The starting design was an 89-residue minibinder against a bacterial RelE/ParE family toxin from a type II toxin-antitoxin system. All structures and outcomes here came from prediction, not measurement, and real binding may differ.

Target sequence: MDFEIEKKELIELYTTGKSKRLPPGIAYKFVDRIERIKASKTIDDLRNPPSMNFEKMQGHDNTFSIRLNQQYRLIFIVEFADKEMKTGKVYVKEIWDHGKKY

Starting binder sequence: GEEEVEGGVTLKEYREEAKSMVEKVKDEEQAKRKTNILLQMLKSPNREVRKVAIKALRELAKNKNKKIARVAKRKIKKAKKMGIDTNLQ

Co-folded model of the target and the binder:
């Protein structure tokens, strides 16, 4: 699926692998998850592996999360292009660590 | 459970990530990103994380793709210029 990364620090992280604020292990996970989003055909592809814990966020329109590890989650929005809400463009918003946003 | 090293990341996770970085690298662009991540691991206060990182960089420097190998070799040279110990065993 097409994607766009909104935060400058996360754009730099994806394009270069560099991050000032995130541990390198989390930086790797982020890059890995973006590659998975890029390779996906539909949103359902992100349900695998189950360890990514793909979830729709309650109280937020078309907002989803996937786990980077036990403490960090990637938050993104999907602008769906179809009535079945399967395909569209992914907007990568931020990384969460129990209330701390990156 | 395995001991957390930094920011919720365990030594086991670092080993798995480093292995994946070496095995899955496809091109020069991926090598640049991955070797920058490995360079940050070389700055870790944890000696075992630093060993994982330098081992992975050395493996990438031997990659069949000359562009990937060159990127890794440049990153090892950069680490040495920064005063990072690249001779860990």
């Amino acid at each position: 699926m097409d994607f766009e990364i909104e935060k400058k620090e996360l754009i730099e992280l994806y394009t270069t692998g560099k991050s000032k604020r995130l541990p390198p292990g989390i930086a790797y996970k982020f890059v890995d998850r973006i590659e998975r989003i890029k390779a996906s055909k539909t949103i359902d592809d992100l349900r695998n592996p189950p360890s990514m814990n793909f979830e729709k966020m309650q109280g937020h329109d078309n907002t989803f999360s996937i786990r980077l590890n036990q403490q960090y989650r990637l938050i993104f929005i999907v602008e769906f292009a179809d009535k079945e809400m399967k395909t569209g463009k992914v907007y990568v918003k931020e990384i969460w660590d129990h209330g701390k946003k990156y | 459970g395995e001991e957390e090293v930094e920011g919720g990341v365990t030594l086991k996770e670092y080993r798995e990530e480093a292995k994946s970085m070496v095995e899955k690298v496809k091109d020069e662009e991926q090598a640049k990103r991955k070797t920058n991540i490995l360079l940050q691991m070389l700055k870790s206060p944890n000696r075992e994380v630093r060993k994982v990182a330098i081992k992975a960089l050395r493996e990438l420097a031997k990659n069949k793709n000359k562009k990937i190998a060159r990127v890794a070799k440049r990153k090892i040279k950069k680490a040495k210029k920064m005063g990072i110990d690249t001779n860990l065993q």

The binder lay mainly against the target helix that begins at Pro24. In the binder's opening loop, the backbone of Gly8 hydrogen-bonded to target Asn69 and Gln71, and Val9 rested on target Gly25 and Ile26. From its first helix, Tyr14 covered target Pro24 and Gly25, Glu17 formed a salt bridge with target Lys29, and Ser20 and Met21 met target Tyr28.

From the binder's second helix, Ile37, Gln40 and Met41 gathered around target Pro24, while Arg33 and Asn36 reached the target stretch from Tyr14 to Lys18. Binder Lys78, in the fourth helix, sat near the like charge of target Lys18. Each variant carried swaps in the binder and was compared with the best design so far.

## Variant 1: positions 6 and 7

Methionine in place of Glu6, with phenylalanine in place of Gly7, was predicted to weaken binding greatly. Both loop residues had grazed target Pro23, and Gly7 also brushed target Ile26, Gln71 and Tyr72. No reliable pose remained. A ring may have crowded the space glycine occupied, though the methionine could also have contributed.

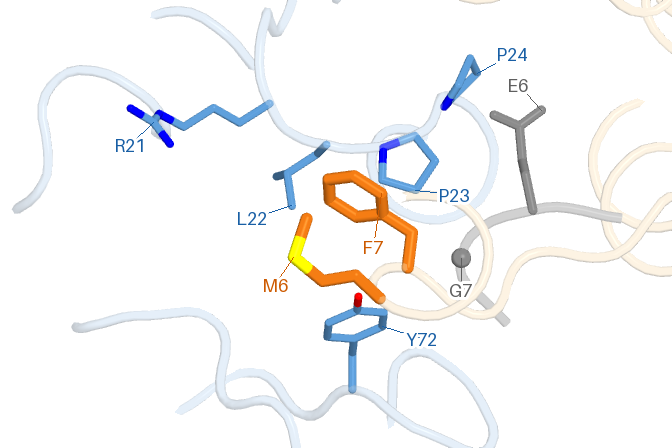
Phe7 and Met6 near target Pro23, Pro24 and Tyr72, with old side chains gray, new ones orange and target residues blue. These views use one predicted model apiece and draw its polar contacts as dashes; only those that persist from model to model count as bonds in the text.

## Variant 2: positions 21 and 33

With asparagine in place of Met21 and tryptophan in place of Arg33, the design came out far behind in the prediction. Met21 had lain against target Tyr28. Arg33 had rested on target Thr15 and Thr16, hydrogen-bonded to the target's Tyr14 backbone and paired with its Glu35. The binder could no longer be placed with confidence, perhaps because it gave up both a nonpolar contact and a charged one.

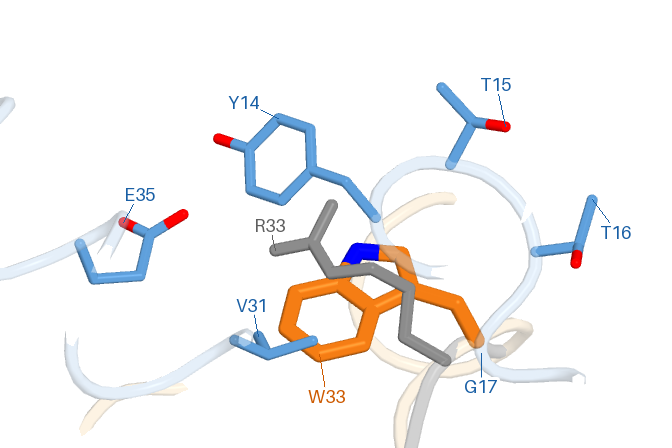
Tryptophan in place of Arg33, beside target Tyr14, Thr15, Thr16 and Glu35.

## Variant 3: positions 21 and 33

Alanine in place of Met21 and tyrosine in place of Arg33 gave a variant far inferior by the score. Its pose was uncertain. Alanine has little reach toward target Tyr28, and tyrosine cannot form a salt bridge with target Glu35, so either loss might have mattered.

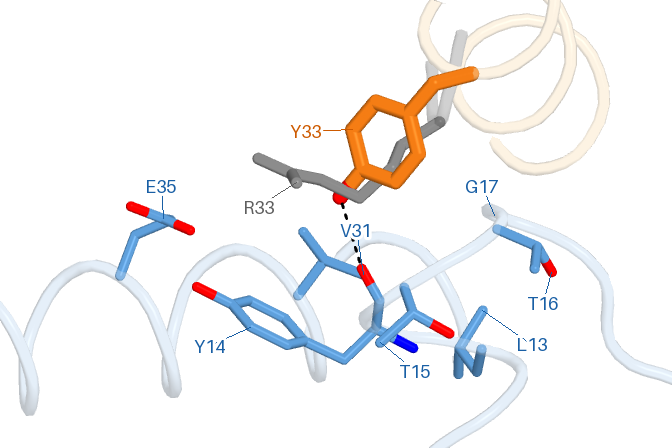
Tyrosine in place of Arg33, with target Tyr14 to Gly17, Val31 and Glu35.

## Variant 4: positions 4 and 6

Leucine in place of both Glu4 and Glu6 was predicted to weaken binding sharply. These loop glutamates had only skimmed target Gln71 and Pro23, respectively. Such light contacts did not explain why the variant lacked a dependable pose.

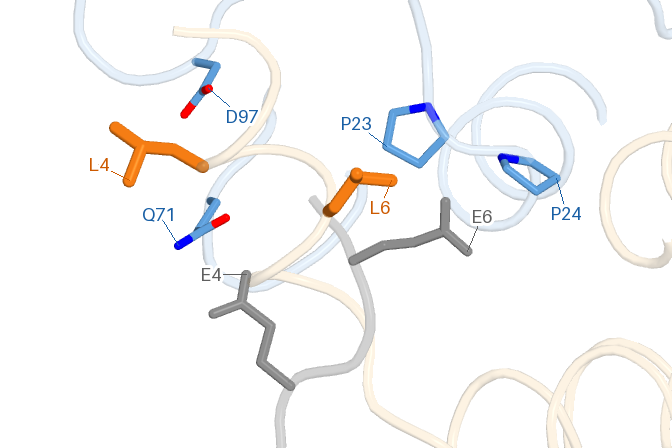
Leu4 and Leu6 laid onto the earlier pose, near target Pro23, Pro24 and Gln71.

## Variant 5: positions 4 and 33

Aspartate in place of Glu4, together with tyrosine in place of Arg33, came out far behind in the prediction. No convincing pose emerged. The first swap kept the charge at a position that hardly met the target, so losing arginine's contacts seemed the likelier cause, although it was not tested alone.

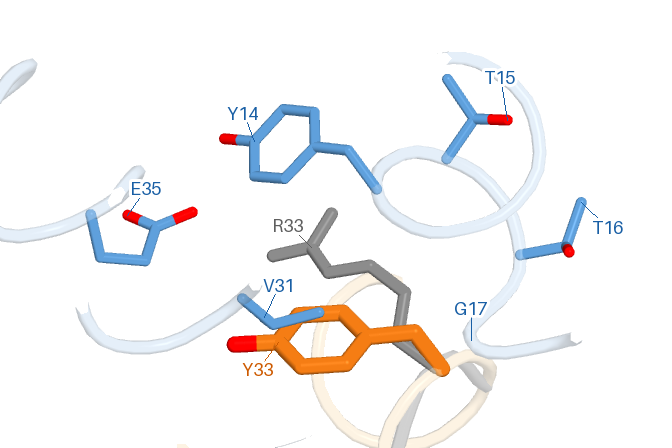
Tyrosine in place of Arg33, laid onto the earlier pose by target Thr15, Thr16 and Glu35.

## Variant 6: positions 37 and 78

Threonine in place of Ile37 and aspartate in place of Lys78 made the design far inferior by the score. Ile37 had nestled among target Gly17, Pro24 and Tyr28, a spot that smaller, polar threonine would probably fill poorly. Aspartate might in principle have attracted target Lys18, but there was no trustworthy pose in which to check.

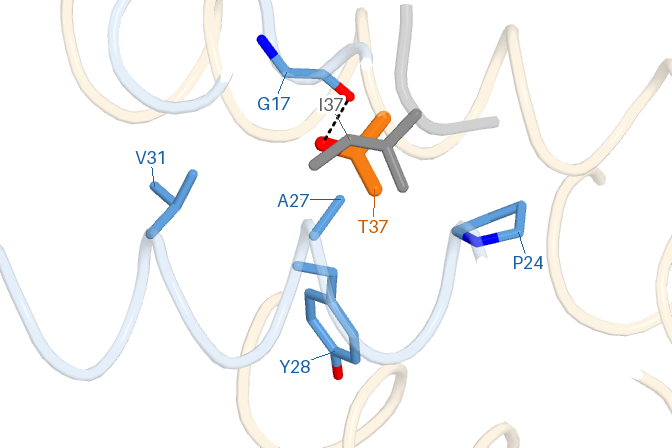
Threonine in place of Ile37, among target Gly17, Pro24 and Tyr28.

## Variant 7: positions 9 and 78

Leucine in place of Val9, with glutamine in place of Lys78, was predicted to weaken binding. Leu9 kept valine's contacts with target Gly25 and Ile26, while Gln78 made no lasting contact. Binder Lys24 gained a salt bridge with target Asp32, but binder Tyr14 lost its packing on target Pro24. That loss may have outweighed both the new bridge and any relief of repulsion near target Lys18.

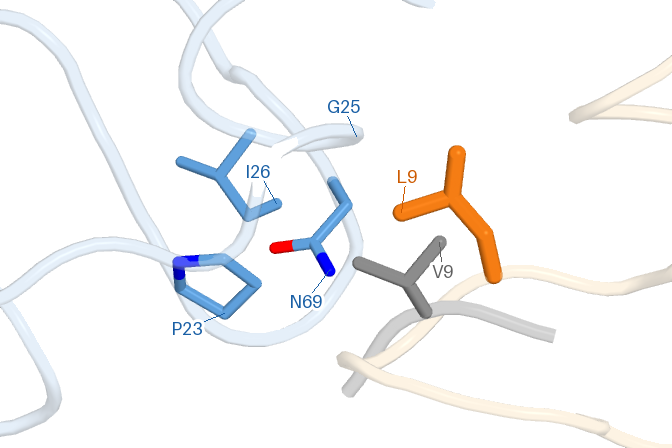
Leucine in place of Val9, next to target Pro23, Gly25, Ile26 and Asn69.

## Variant 8: positions 4 and 36

The variant with glutamine in place of Glu4 and histidine in place of Asn36 came out a long way behind in the prediction. Asn36 had hydrogen-bonded to the backbone of target Thr16 and leaned on target Lys18. A bulkier ring might not reproduce that fit, but the pose was unresolved and the loop swap could not be ruled out.

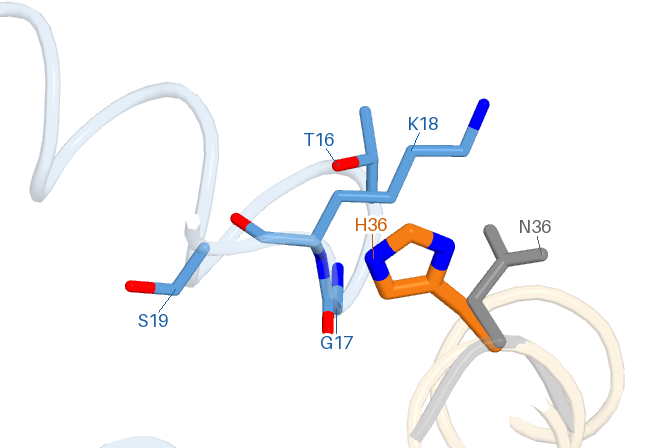
Histidine in place of Asn36, laid onto the earlier pose beside target Thr16 to Ser19.

## Variant 9: positions 33 and 37

Tyrosine in place of Arg33, paired with valine in place of Ile37, was far inferior by the score. The binder found no reliable placement. Valine stayed nonpolar but offered less bulk to target Pro24 and Tyr28. Since tyrosine at 33 had already accompanied large setbacks, little could be concluded about valine itself.

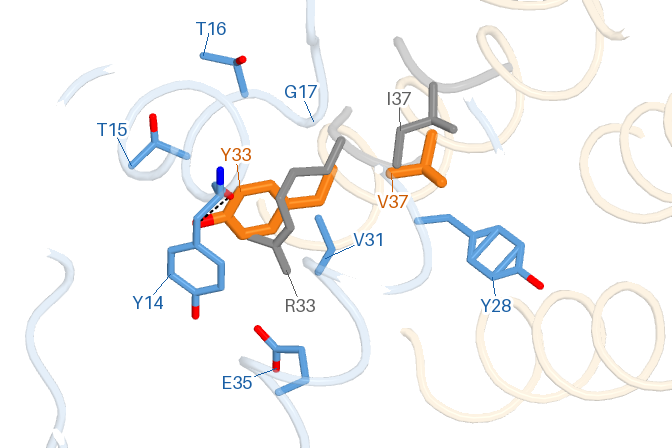
Tyr33 and Val37, with target Tyr14 to Gly17, Tyr28 and Glu35.

## Variant 10: positions 21 and 37

A large weakening of binding was predicted for arginine in place of Met21 and threonine in place of Ile37. Both original side chains had pressed against target Tyr28. Making them polar together plausibly stripped that ring of its hydrophobic cover, and the pose became uncertain.

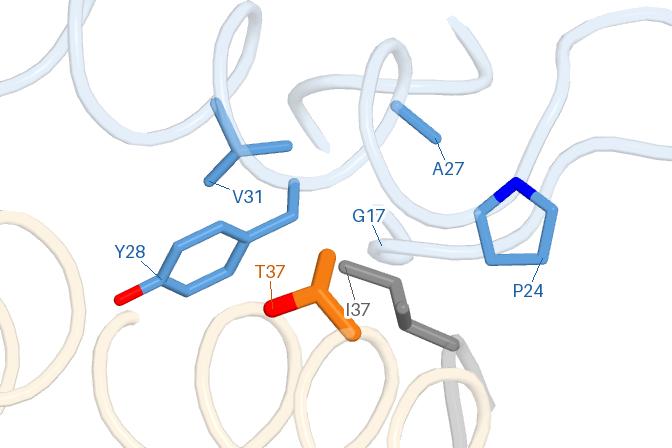
Threonine in place of Ile37, facing target Pro24, Ala27, Tyr28 and Val31.

## Variant 11: positions 6 and 17

Glycine in place of Glu6 and lysine in place of Glu17 left the design far behind in the prediction. Glu17 had lain along target Gly25, Tyr28 and Lys29, pairing with the last. Reversing its charge probably introduced repulsion, and glycine may have loosened the loop. There was no credible pose to confirm either idea.

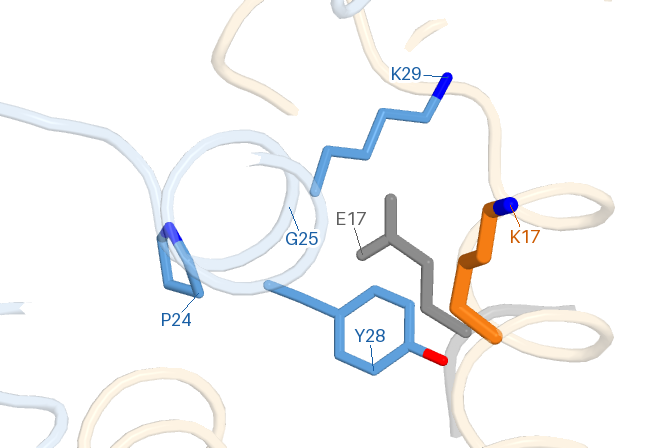
Lysine in place of Glu17, near target Gly25, Tyr28 and Lys29.

## Variant 12: positions 6 and 21

With glutamine in place of Glu6 and isoleucine in place of Met21, the variant was greatly inferior by the score. Even these mild swaps left no dependable pose. Branched isoleucine may not follow target Tyr28 as flexible methionine did. Alternatively, the charge at 6 may have mattered, since every variant that removed it had fared badly.

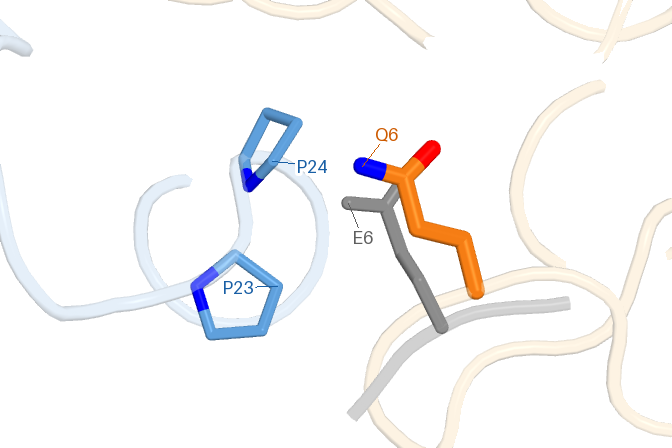
Glutamine in place of Glu6, beside target Pro23 and Pro24.

## Variant 13: positions 6 and 7

Aspartate in place of both Glu6 and Gly7 came out about level in the prediction. Asp6 grazed target Pro23 as glutamate had. Asp7 made a backbone hydrogen bond to target Tyr72, and binder Tyr14 gained one to the backbone of target Gly25. The loop thus tolerated a small side chain at 7, but the added bonds brought no clear benefit, and the starting design remained the best so far.

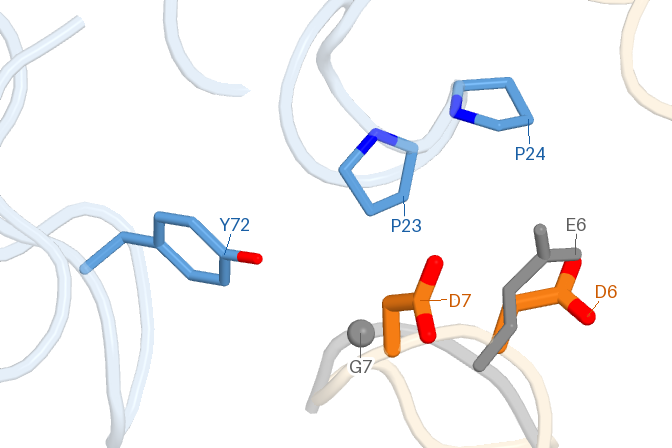
Asp6 and Asp7 alongside target Pro23, Pro24 and Tyr72.

## Variant 14: positions 17 and 33

Asparagine in place of Glu17, with histidine in place of Arg33, was predicted to weaken binding. Asn17 hydrogen-bonded to the target's Gly25 backbone and still met its Tyr28. His33 kept the bond to the target's Tyr14 backbone and lay against that residue and its neighbor Thr15. However, the salt bridges to target Lys29 and Glu35 were both gone. New contacts from binder Gly7 to target Tyr72 and binder Asn36 to target Thr16 apparently did not compensate.

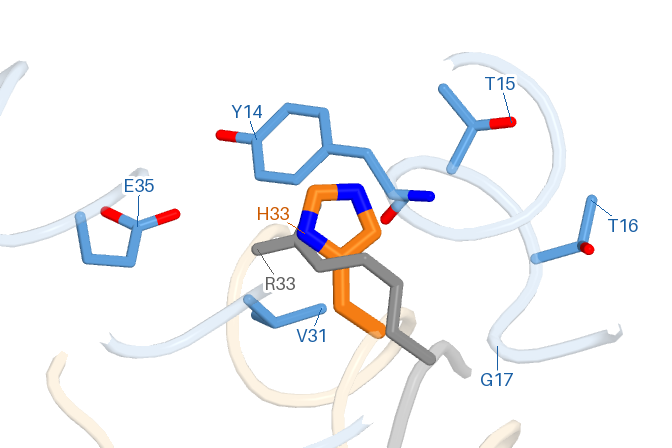
Histidine in place of Arg33, by target Tyr14, Thr15, Thr16 and Glu35.

## Variant 15: positions 20 and 32

Alanine in place of Ser20 and arginine in place of Lys32 came out ahead in the prediction. Serine's hydrogen bond to target Tyr28 gave way to a faint touch, and Arg32 brushed target Thr16 just as lysine had. The contacts did not explain the gain, though alanine's preference for helices may have steadied the binder's first helix. Both swaps were carried forward into the new best design so far.

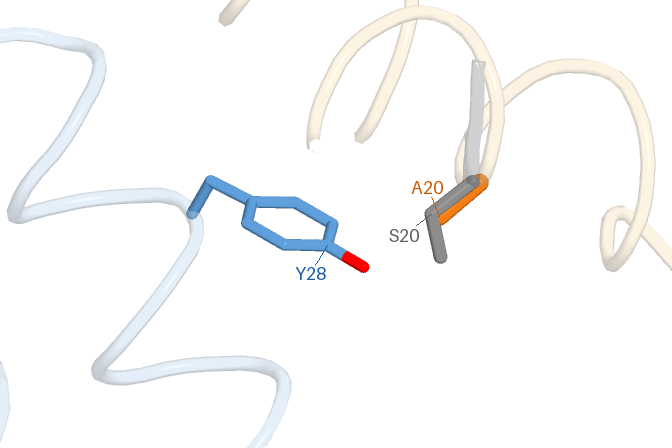
Alanine in place of Ser20, opposite target Tyr28.

## Variant 16: positions 7 and 33

Tyrosine in place of Gly7 and lysine in place of Arg33 proved far inferior by the score. The pose was again unreliable. Lysine kept the charge but lacked the broad hydrogen-bonding group with which arginine had engaged target Tyr14 and Glu35. Tyrosine, like phenylalanine earlier, may have been too large for a loop site that had accepted aspartate.

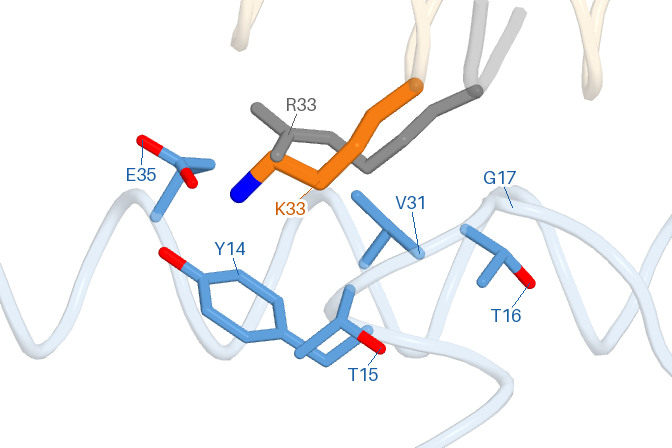
Lysine in place of Arg33, near target Tyr14, Thr15, Thr16 and Glu35.

## Variant 17: positions 6 and 17

Aspartate in place of Glu6, with glutamine in place of Glu17, was predicted to strengthen binding. Asp6 now settled against target Pro23. In the best design so far, Glu17 had no longer shown its salt bridge, so there was less to lose. Gln17 kept the packing on target Gly25 and Tyr28, left target Lys29, and hydrogen-bonded to the Gly25 backbone, as an amide can and a carboxylate cannot toward a carbonyl.

Binder Tyr14 also bonded to that backbone, binder Gly7 bonded to target Asn69, and binder Asn36 met target Gly17, although binder Arg33 lost its bond to target Tyr14. A closer fit around target Gly25 may explain the gain. Both swaps were kept.

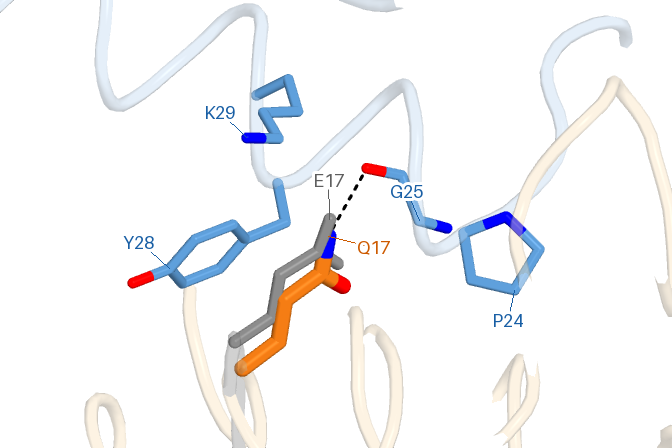
Glutamine in place of Glu17, with target Pro24, Gly25, Tyr28 and Lys29.

## Variant 18: positions 1 and 13

Asparagine in place of Gly1 and aspartate in place of Glu13 gave a design superior by the score. Position 1 had no lasting target contact before or after. In the first helix, Asp13 gave up glutamate's light touch on target Lys29, and elsewhere binder Asn36 lost its contact with target Gly17. These contacts offered no explanation for the improvement. Both swaps were retained.

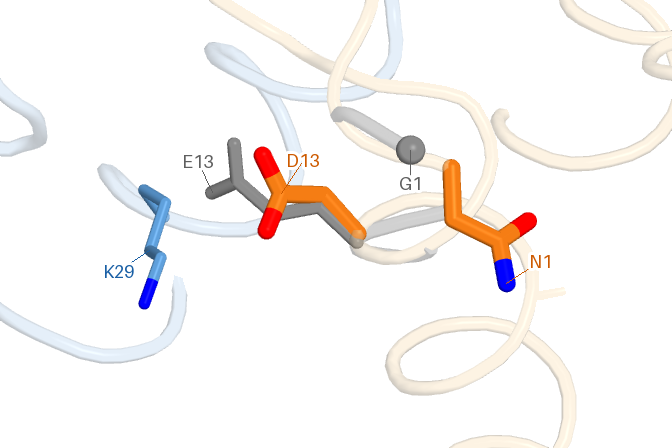
Asp13 and Asn1, shown with target Lys29.

## The resulting design

Variant 18 was the best overall, with a confidently modelled interface and predicted binding much stronger than at the start. It carried Asn1, Asp6, Asp13, Gln17, Ala20 and Arg32.

Final binder sequence: NEEEVDGGVTLKDYREQAKAMVEKVKDEEQARRKTNILLQMLKSPNREVRKVAIKALRELAKNKNKKIARVAKRKIKKAKKMGIDTNLQ

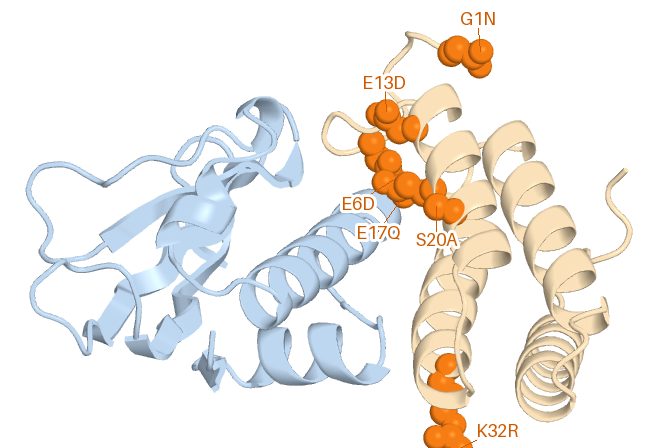
The final complex, with the target pale blue, the binder pale orange and side chains that differ from the start as orange spheres.

## What the target wanted

Because swaps came in pairs, lessons about single positions remained inferences. The predictions favored hydrophobic cover over target Pro24, Gly25, Ile26 and Tyr28, supplied by binder Val9, Tyr14, Met21 and Ile37, with Gln40 and Met41 alongside. They also favored polar groups that reached the target's backbone: binder Tyr14 and Gln17 to target Gly25, and binder Asn36 to target Thr16.

Arginine was preferred at binder position 33, although it finished resting on target Thr15 and Thr16 without its original salt bridge. In the opening loop, the predictions favored a short acidic residue at 6 and glycines at 7 and 8, whose backbone bonded to target Asn69 and Gln71. Position 20 did not need serine's hydrogen bond.

The predictions disfavored variants with aromatic rings at binder position 7, no acid at 6, lysine at 17, or any tested replacement of Met21, Arg33, Asn36 or Ile37. Removing the like charge at binder Lys78 brought no predicted benefit in either pairing tried.